# Side-chain swaps in a minibinder against a bacterial PIN domain protein

The binder covered a mostly helical surface of a bacterial PIN domain protein, where an aromatic and aliphatic patch lay between charged side chains and a short loop. Every structure and outcome here was computed, and none came from a binding measurement.

Target sequence: MILIDSCGWLEFLADGPLAEDFAPYFKKPEEILTPAIVIYEVTKKIWQEQGKEKALLIAAQMQQTKIVPLDINLALGAAEVAIRYGLPMADAIIYATGSAFGCRVVTSDQHFKDLPGVIYFAK

Starting binder, 79 residues: RTRLERETLRLVSLLDEAGEIRLGFVLHMFLERYAMAVQKAEASGGAPKDMAALRARGRELSIEYSKAQKALRAKGVIQ

The binder's second helix lay across target Trp9, Phe12 and Phe26, while its third reached target Asp15 and Glu20. Each variant was made from, and compared with, the baseline, meaning the best binder so far.

## Glu32Leu/Lys40Arg

In the second helix, binder Glu32 formed a salt bridge with target Lys54, and binder Lys40 hydrogen-bonded to the target backbone at Ala14 and Asp15. Given these swaps, the model expected greatly diminished binding. Leucine lost the bridge and arginine kept only the Ala14 bond; either loss may have contributed.

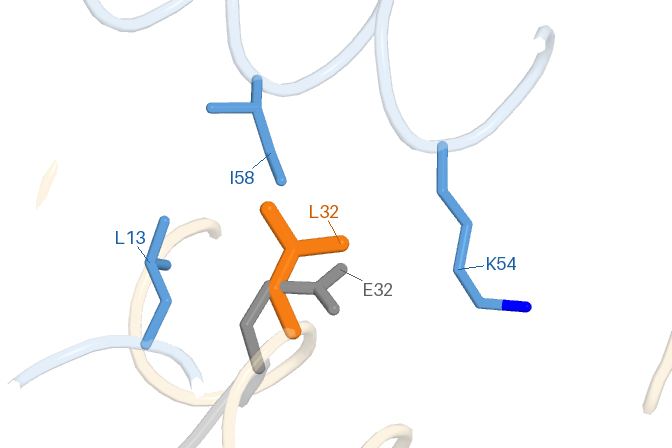
Glu32Leu, old side chain gray and new orange, with target Leu13, Lys54 and Ile58 in blue. The close-ups each come from a single predicted structure, whose polar contacts are dashed; a bond that most other predictions lack is treated as absent in the text.

## Phe25Ile/Arg33Lys

On the same helix, binder Phe25 nestled among target Trp9, Phe26 and Pro29, while binder Arg33 touched target Phe12 and paired with Asp15. Together, the swaps were a large predicted setback. The binder could not be placed reliably, so no contacts explained the result.

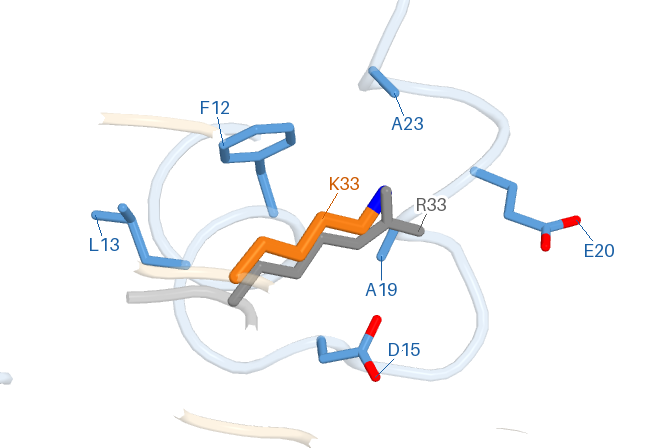
Arg33Lys near target Phe12, Asp15 and Glu20.

## Glu32Leu/Arg33Ser

Binder Glu32 and Arg33 had salt bridges to target Lys54 and Asp15, respectively. Once both were swapped, the modelled interaction persisted about unaltered. Leucine touched target Leu13, and serine bonded to the backbone of target Phe12. Apparently these bridges were dispensable, or other contacts compensated.

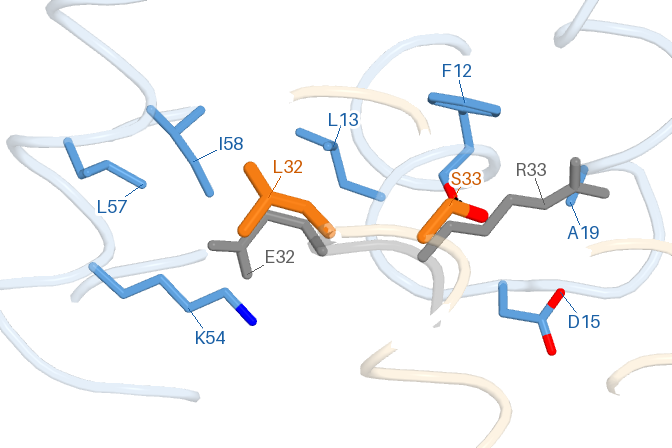
Arg33Ser and Glu32Leu near target Phe12, Leu13, Asp15 and Lys54.

## His28Leu/Ala53Asn

Binder His28 lay against target Leu57 and hydrogen-bonded to Gln61; Ala53, in the binder's third helix, grazed target Asp15. With both swaps in place, the binder appeared to match the baseline in predicted binding. Leucine kept the packing without the bond, while asparagine bonded to Asp15, possibly an even trade.

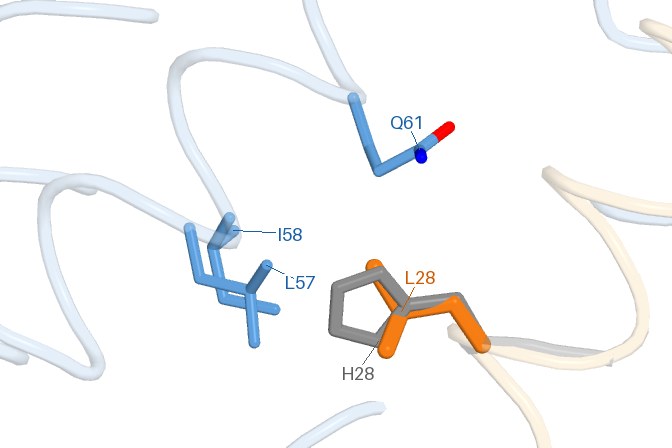
His28Leu near target Leu57, Ile58 and Gln61.

## His28Ser/Arg57Tyr

Binder His28 touched target Leu57 and Gln61, and the third helix's Arg57 bridged to target Asp15 and Glu20. This variant was predicted to bind less strongly than the baseline. Serine lost Leu57, tyrosine hydrogen-bonded to both acids, and binder Arg33 let go of Asp15. Neutral bonds may have been poor substitutes for charge pairing.

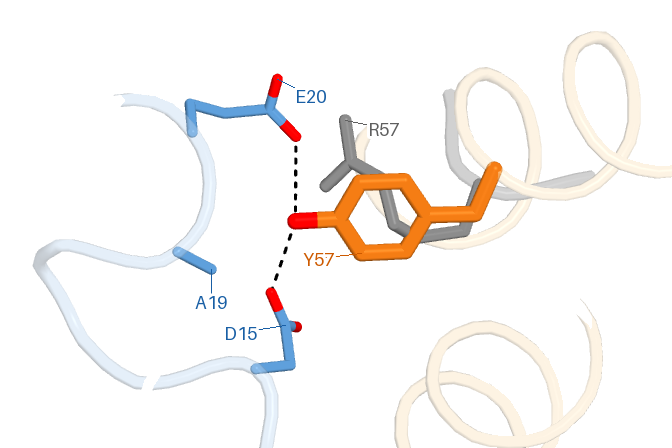
Arg57Tyr near target Asp15, Ala19 and Glu20.

## Phe30Trp/Arg57Tyr

Binder Phe30 rested on target Phe12 and Lys27, while binder Arg57 paired with target Asp15 and Glu20. Given these swaps, the model expected diminished binding. Tryptophan added target Ala23 and Phe26, but tyrosine bonded only to Asp15, which also lost binder Arg33. Extra packing seemingly could not offset the missing salt bridges.

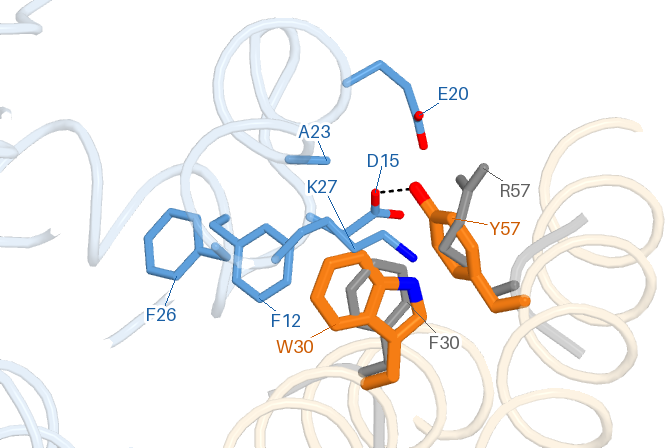
Phe30Trp and Arg57Tyr near target Phe12, Asp15, Glu20 and Lys27.

## Arg22Glu/Glu32Trp

Binder Arg22 and Glu32 met opposite charges on target Glu30 and Lys54. Introduced together, the swaps were a setback for computed binding. Glutamate now faced the negative Glu30, and tryptophan preserved packing without a salt bridge. Charge repulsion was a plausible contributor.

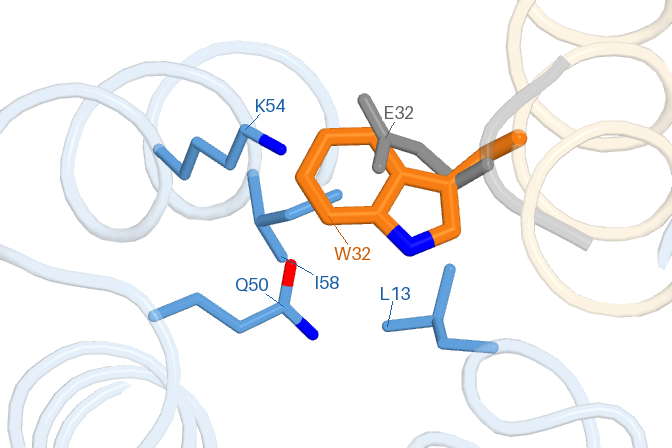
Glu32Trp near target Leu13, Lys54 and Ile58.

## Phe25Leu/Arg33Ser

Binder Phe25 reached target Trp9, Phe26 and Ile32, and binder Arg33 paired with target Asp15. Once the swaps were introduced, the predicted interaction weakened sharply. Leucine lost those hydrophobic partners, while serine again bonded to target Phe12's backbone. Arg33Ser had been tolerated in another pairing, so the missing ring was the likelier cause.

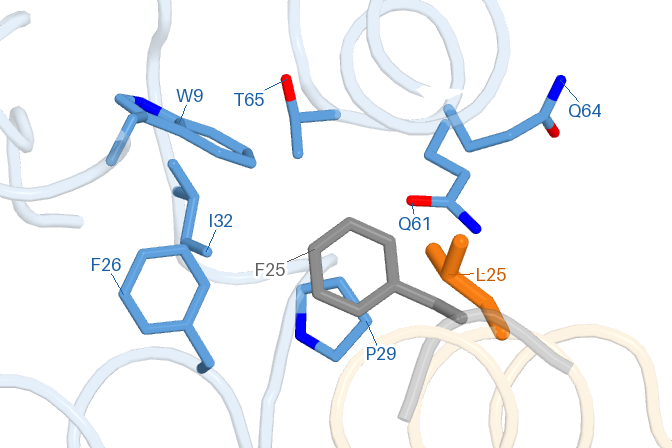
Phe25Leu near target Trp9, Phe26, Pro29 and Ile32.

## Ala37Leu/Arg57Tyr

Binder Ala37 only brushed target Asp15, whereas binder Arg57 bridged to it and to target Glu20. With these swaps, the binder underperformed the baseline in the model. Leucine touched Asp15 and binder Lys40 gained a bridge to it, but tyrosine merely grazed target Phe12. Setbacks with different partners pointed toward the shared loss of arginine.

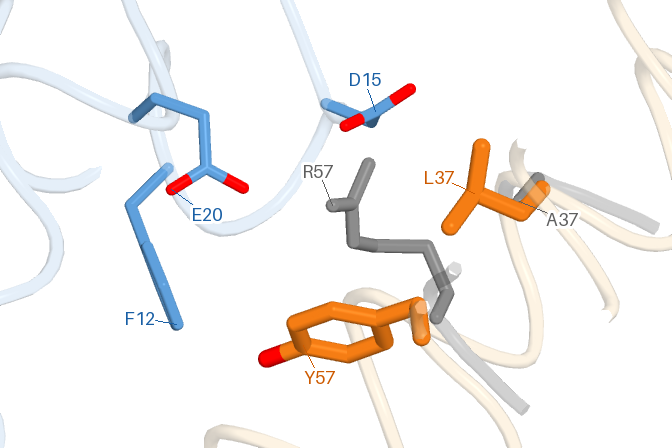
Arg57Tyr and Ala37Leu near target Phe12, Asp15 and Glu20.

## Arg22Trp/Arg33Tyr

Binder Arg22 contacted target Pro29 and Glu30, and binder Arg33 contacted target Phe12, Asp15 and Ala19. This variant was predicted to bind far less strongly than the baseline. No dependable arrangement emerged, though bulky neutral rings may have suited these acidic neighbourhoods poorly.

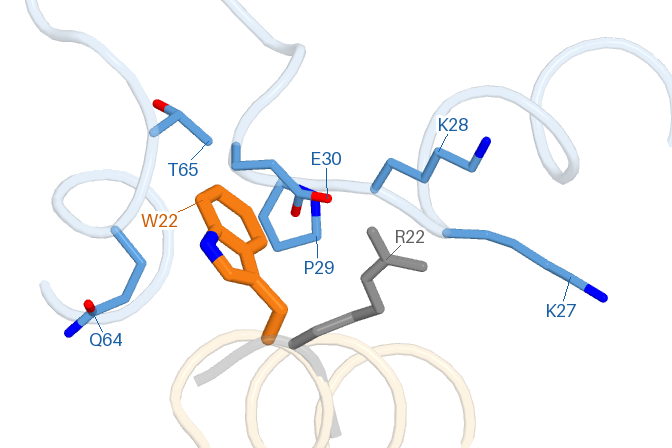
Arg22Trp, laid onto the earlier design's pose, near target Pro29 and Glu30.

## Glu32Asp/Met36Leu

Binder Glu32 reached target Leu13, Lys54 and Ile58, while binder Met36 lay over target Ala14 and Asp15. Given these swaps, the model expected much poorer binding. The binder's position was uncertain, leaving the cause open. Both swaps preserved chemical class but shortened reach, so conservative did not mean harmless.

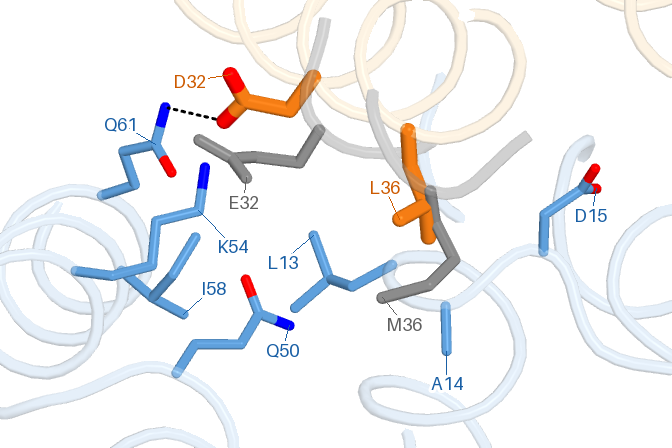
Glu32Asp and Met36Leu near target Ala14, Asp15 and Lys54.

## His28Ile/Ala35Leu

Binder His28 touched target Leu57 and bonded to Gln61; binder Ala35 had no steady partner. Together, the swaps improved predicted binding, and both entered the baseline. Isoleucine rested on Gln61, leucine grazed target Lys54, and binder Met29 traded target Gln61 for Trp9. Hydrophobic fit may have improved, but these modest changes did not clearly explain the gain.

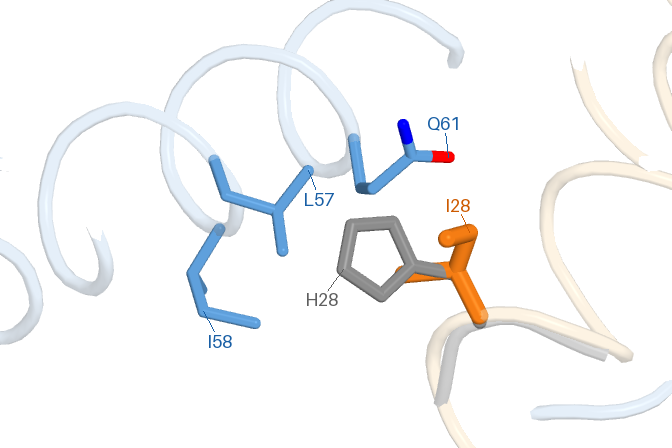
His28Ile near target Leu57, Ile58 and Gln61.

## Phe30Tyr/Lys40Ala

Binder Phe30 touched target Phe12 and Lys27, and binder Lys40 held the target backbone at Ala14 and Asp15. Once both were swapped, the modelled interaction weakened greatly. Tyrosine kept only Phe12, and alanine made no lasting contact. Losing lysine's long hydrogen-bond donor may have loosened this end of the helix.

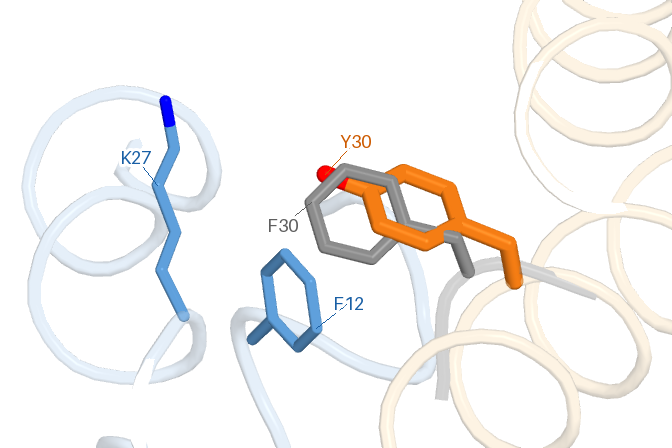
Phe30Tyr near target Phe12 and Lys27.

## Met29Asn/Met36Ile

Binder Met29 sat among target Trp9, Phe12, Leu13 and Phe26, while binder Met36 touched target Ala14. With these swaps, predicted binding fell far below the baseline. No trustworthy placement resulted. Burying a polar amide could have been costly, as could putting branched isoleucine in the helix.

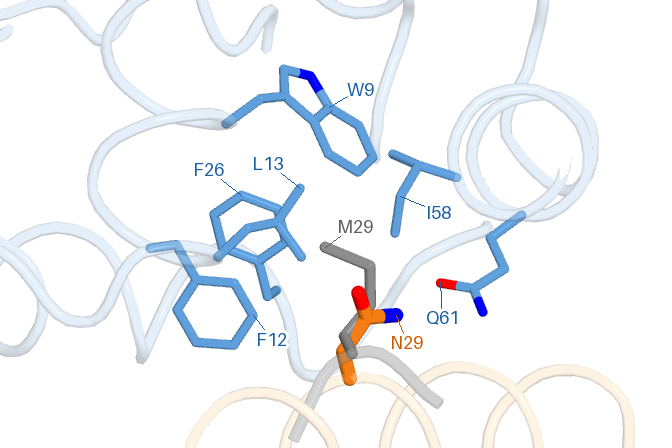
Met29Asn near target Trp9, Phe12, Leu13 and Phe26.

## Phe30Tyr/Ala37Leu

Binder Phe30 lay against target Phe12 and Lys27, and binder Ala37 skimmed target Asp15. In the model, this variant seemed to bind about as strongly as the baseline, which was retained. Tyrosine kept Phe12 and hydrogen-bonded to Lys27, while leucine touched Asp15. This tolerance suggested that Lys40Ala had driven the earlier Phe30Tyr/Lys40Ala loss.

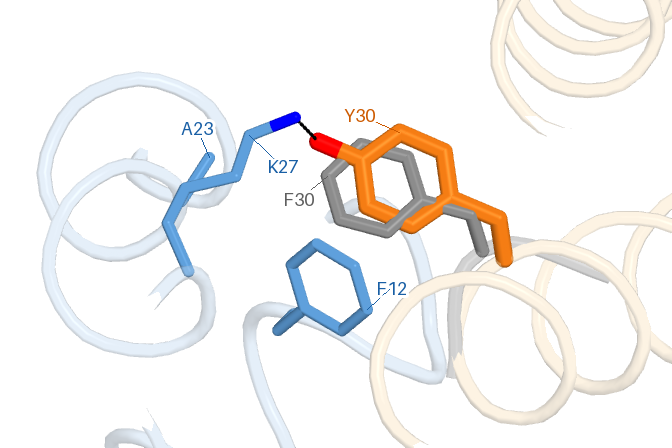
Phe30Tyr near target Phe12, Ala23 and Lys27.

## Arg22Leu/Phe25Arg

Binder Arg22 bonded to target Lys27's backbone and paired with Glu30, while binder Phe25 covered target Trp9, Phe26 and Pro29. Given these swaps, expected binding was severely diminished. The complex was too uncertain to read, but a charge in the hydrophobic patch and the loss of arginine's polar bonds could both have hurt.

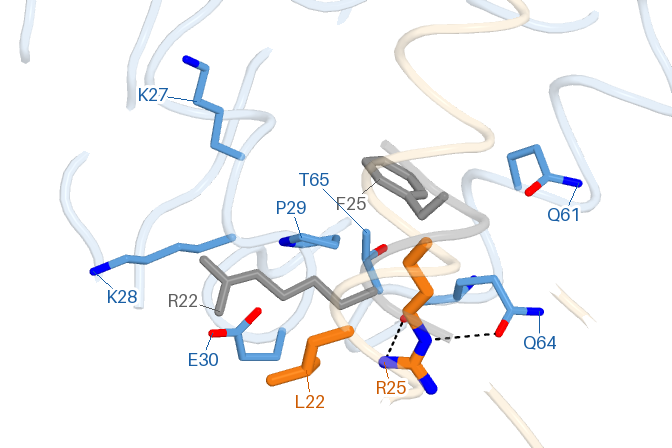
Phe25Arg and Arg22Leu near target Pro29, Glu30 and Gln61.

## Asp16Glu/Met29Phe

Asp16, in the binder's first helix, had no stable contact; binder Met29 touched target Trp9, Phe12, Leu13 and Phe26. The swaps were an improvement for computed binding, and both were carried forward. The longer glutamate hydrogen-bonded to target Gln61, and phenylalanine kept methionine's partners while adding target Ile58 and Gln61. Either gain may have outweighed binder Arg33's lost bridge to target Asp15.

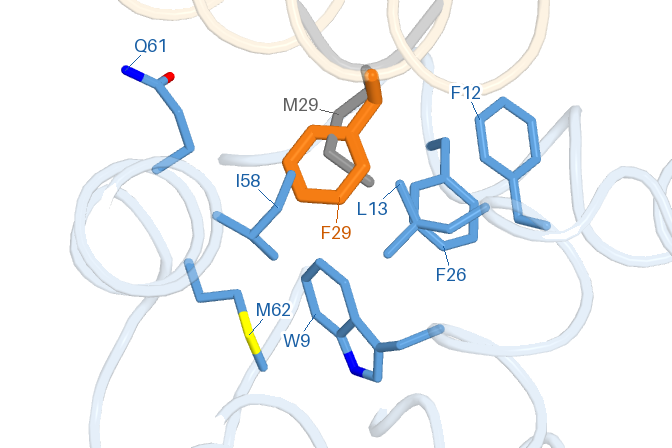
Met29Phe near target Trp9, Phe12, Phe26, Ile58 and Gln61.

## Arg1Gly/Phe25Tyr

The binder's terminal Arg1 paired with target Glu53, and binder Phe25 touched target Trp9, Phe26, Pro29, Gln61 and Thr65. Once the swaps were introduced, the predicted interaction weakened greatly. Glycine lost the bridge; tyrosine traded Thr65 for target Gln64 and bonded to Phe26's backbone. The missing charge, a hydroxyl in hydrophobic surroundings, or both may have been responsible.

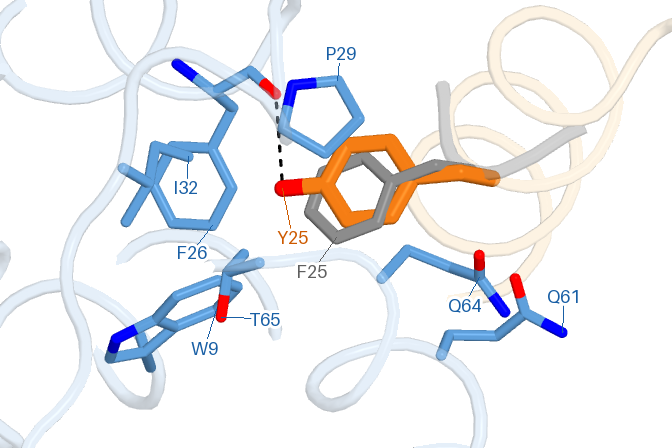
Phe25Tyr near target Trp9, Phe26, Gln64 and Thr65.

## The design and its target

The best design carried Asp16Glu/His28Ile/Met29Phe/Ala35Leu. Its predicted binding was far better than the starting binder's, and its interface was modelled with confidence.

Final sequence: RTRLERETLRLVSLLEEAGEIRLGFVLIFFLERYLMAVQKAEASGGAPKDMAALRARGRELSIEYSKAQKALRAKGVIQ

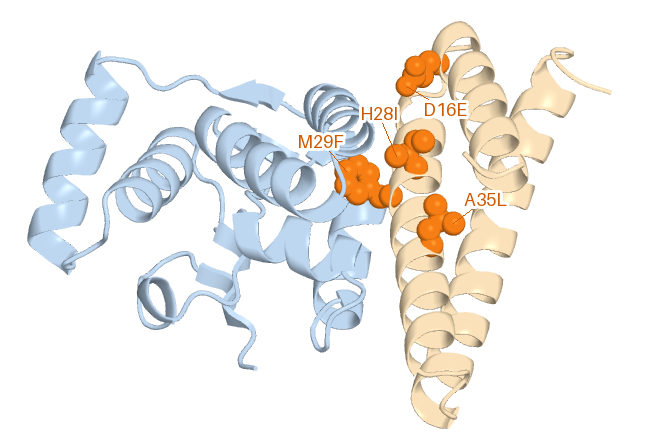
The final complex, target pale blue and binder pale orange, with the changed side chains as orange spheres.

The predictions favored a hydrophobic centre, with phenylalanines at binder positions 25 and 29 against target Trp9 and Phe26, and an aromatic ring at binder position 30 over target Phe12. Binder Ile28 and Leu35 helped as a pair, as did Glu16 and Phe29, so none earned individual credit.

Around that centre, they favored keeping binder Lys40 on the target backbone at Ala14 and Asp15, binder Arg57 beside target Asp15 and Glu20, and, more tentatively, binder Arg22 and Met36. The salt bridges of binder positions 32 and 33 seemed negotiable, although most variants there fared poorly.

The changes to avoid, all inferred from paired swaps, were replacing binder Phe25, making position 29 polar, disturbing Lys40, removing the charge at position 57, and setting an acid beside target Glu30.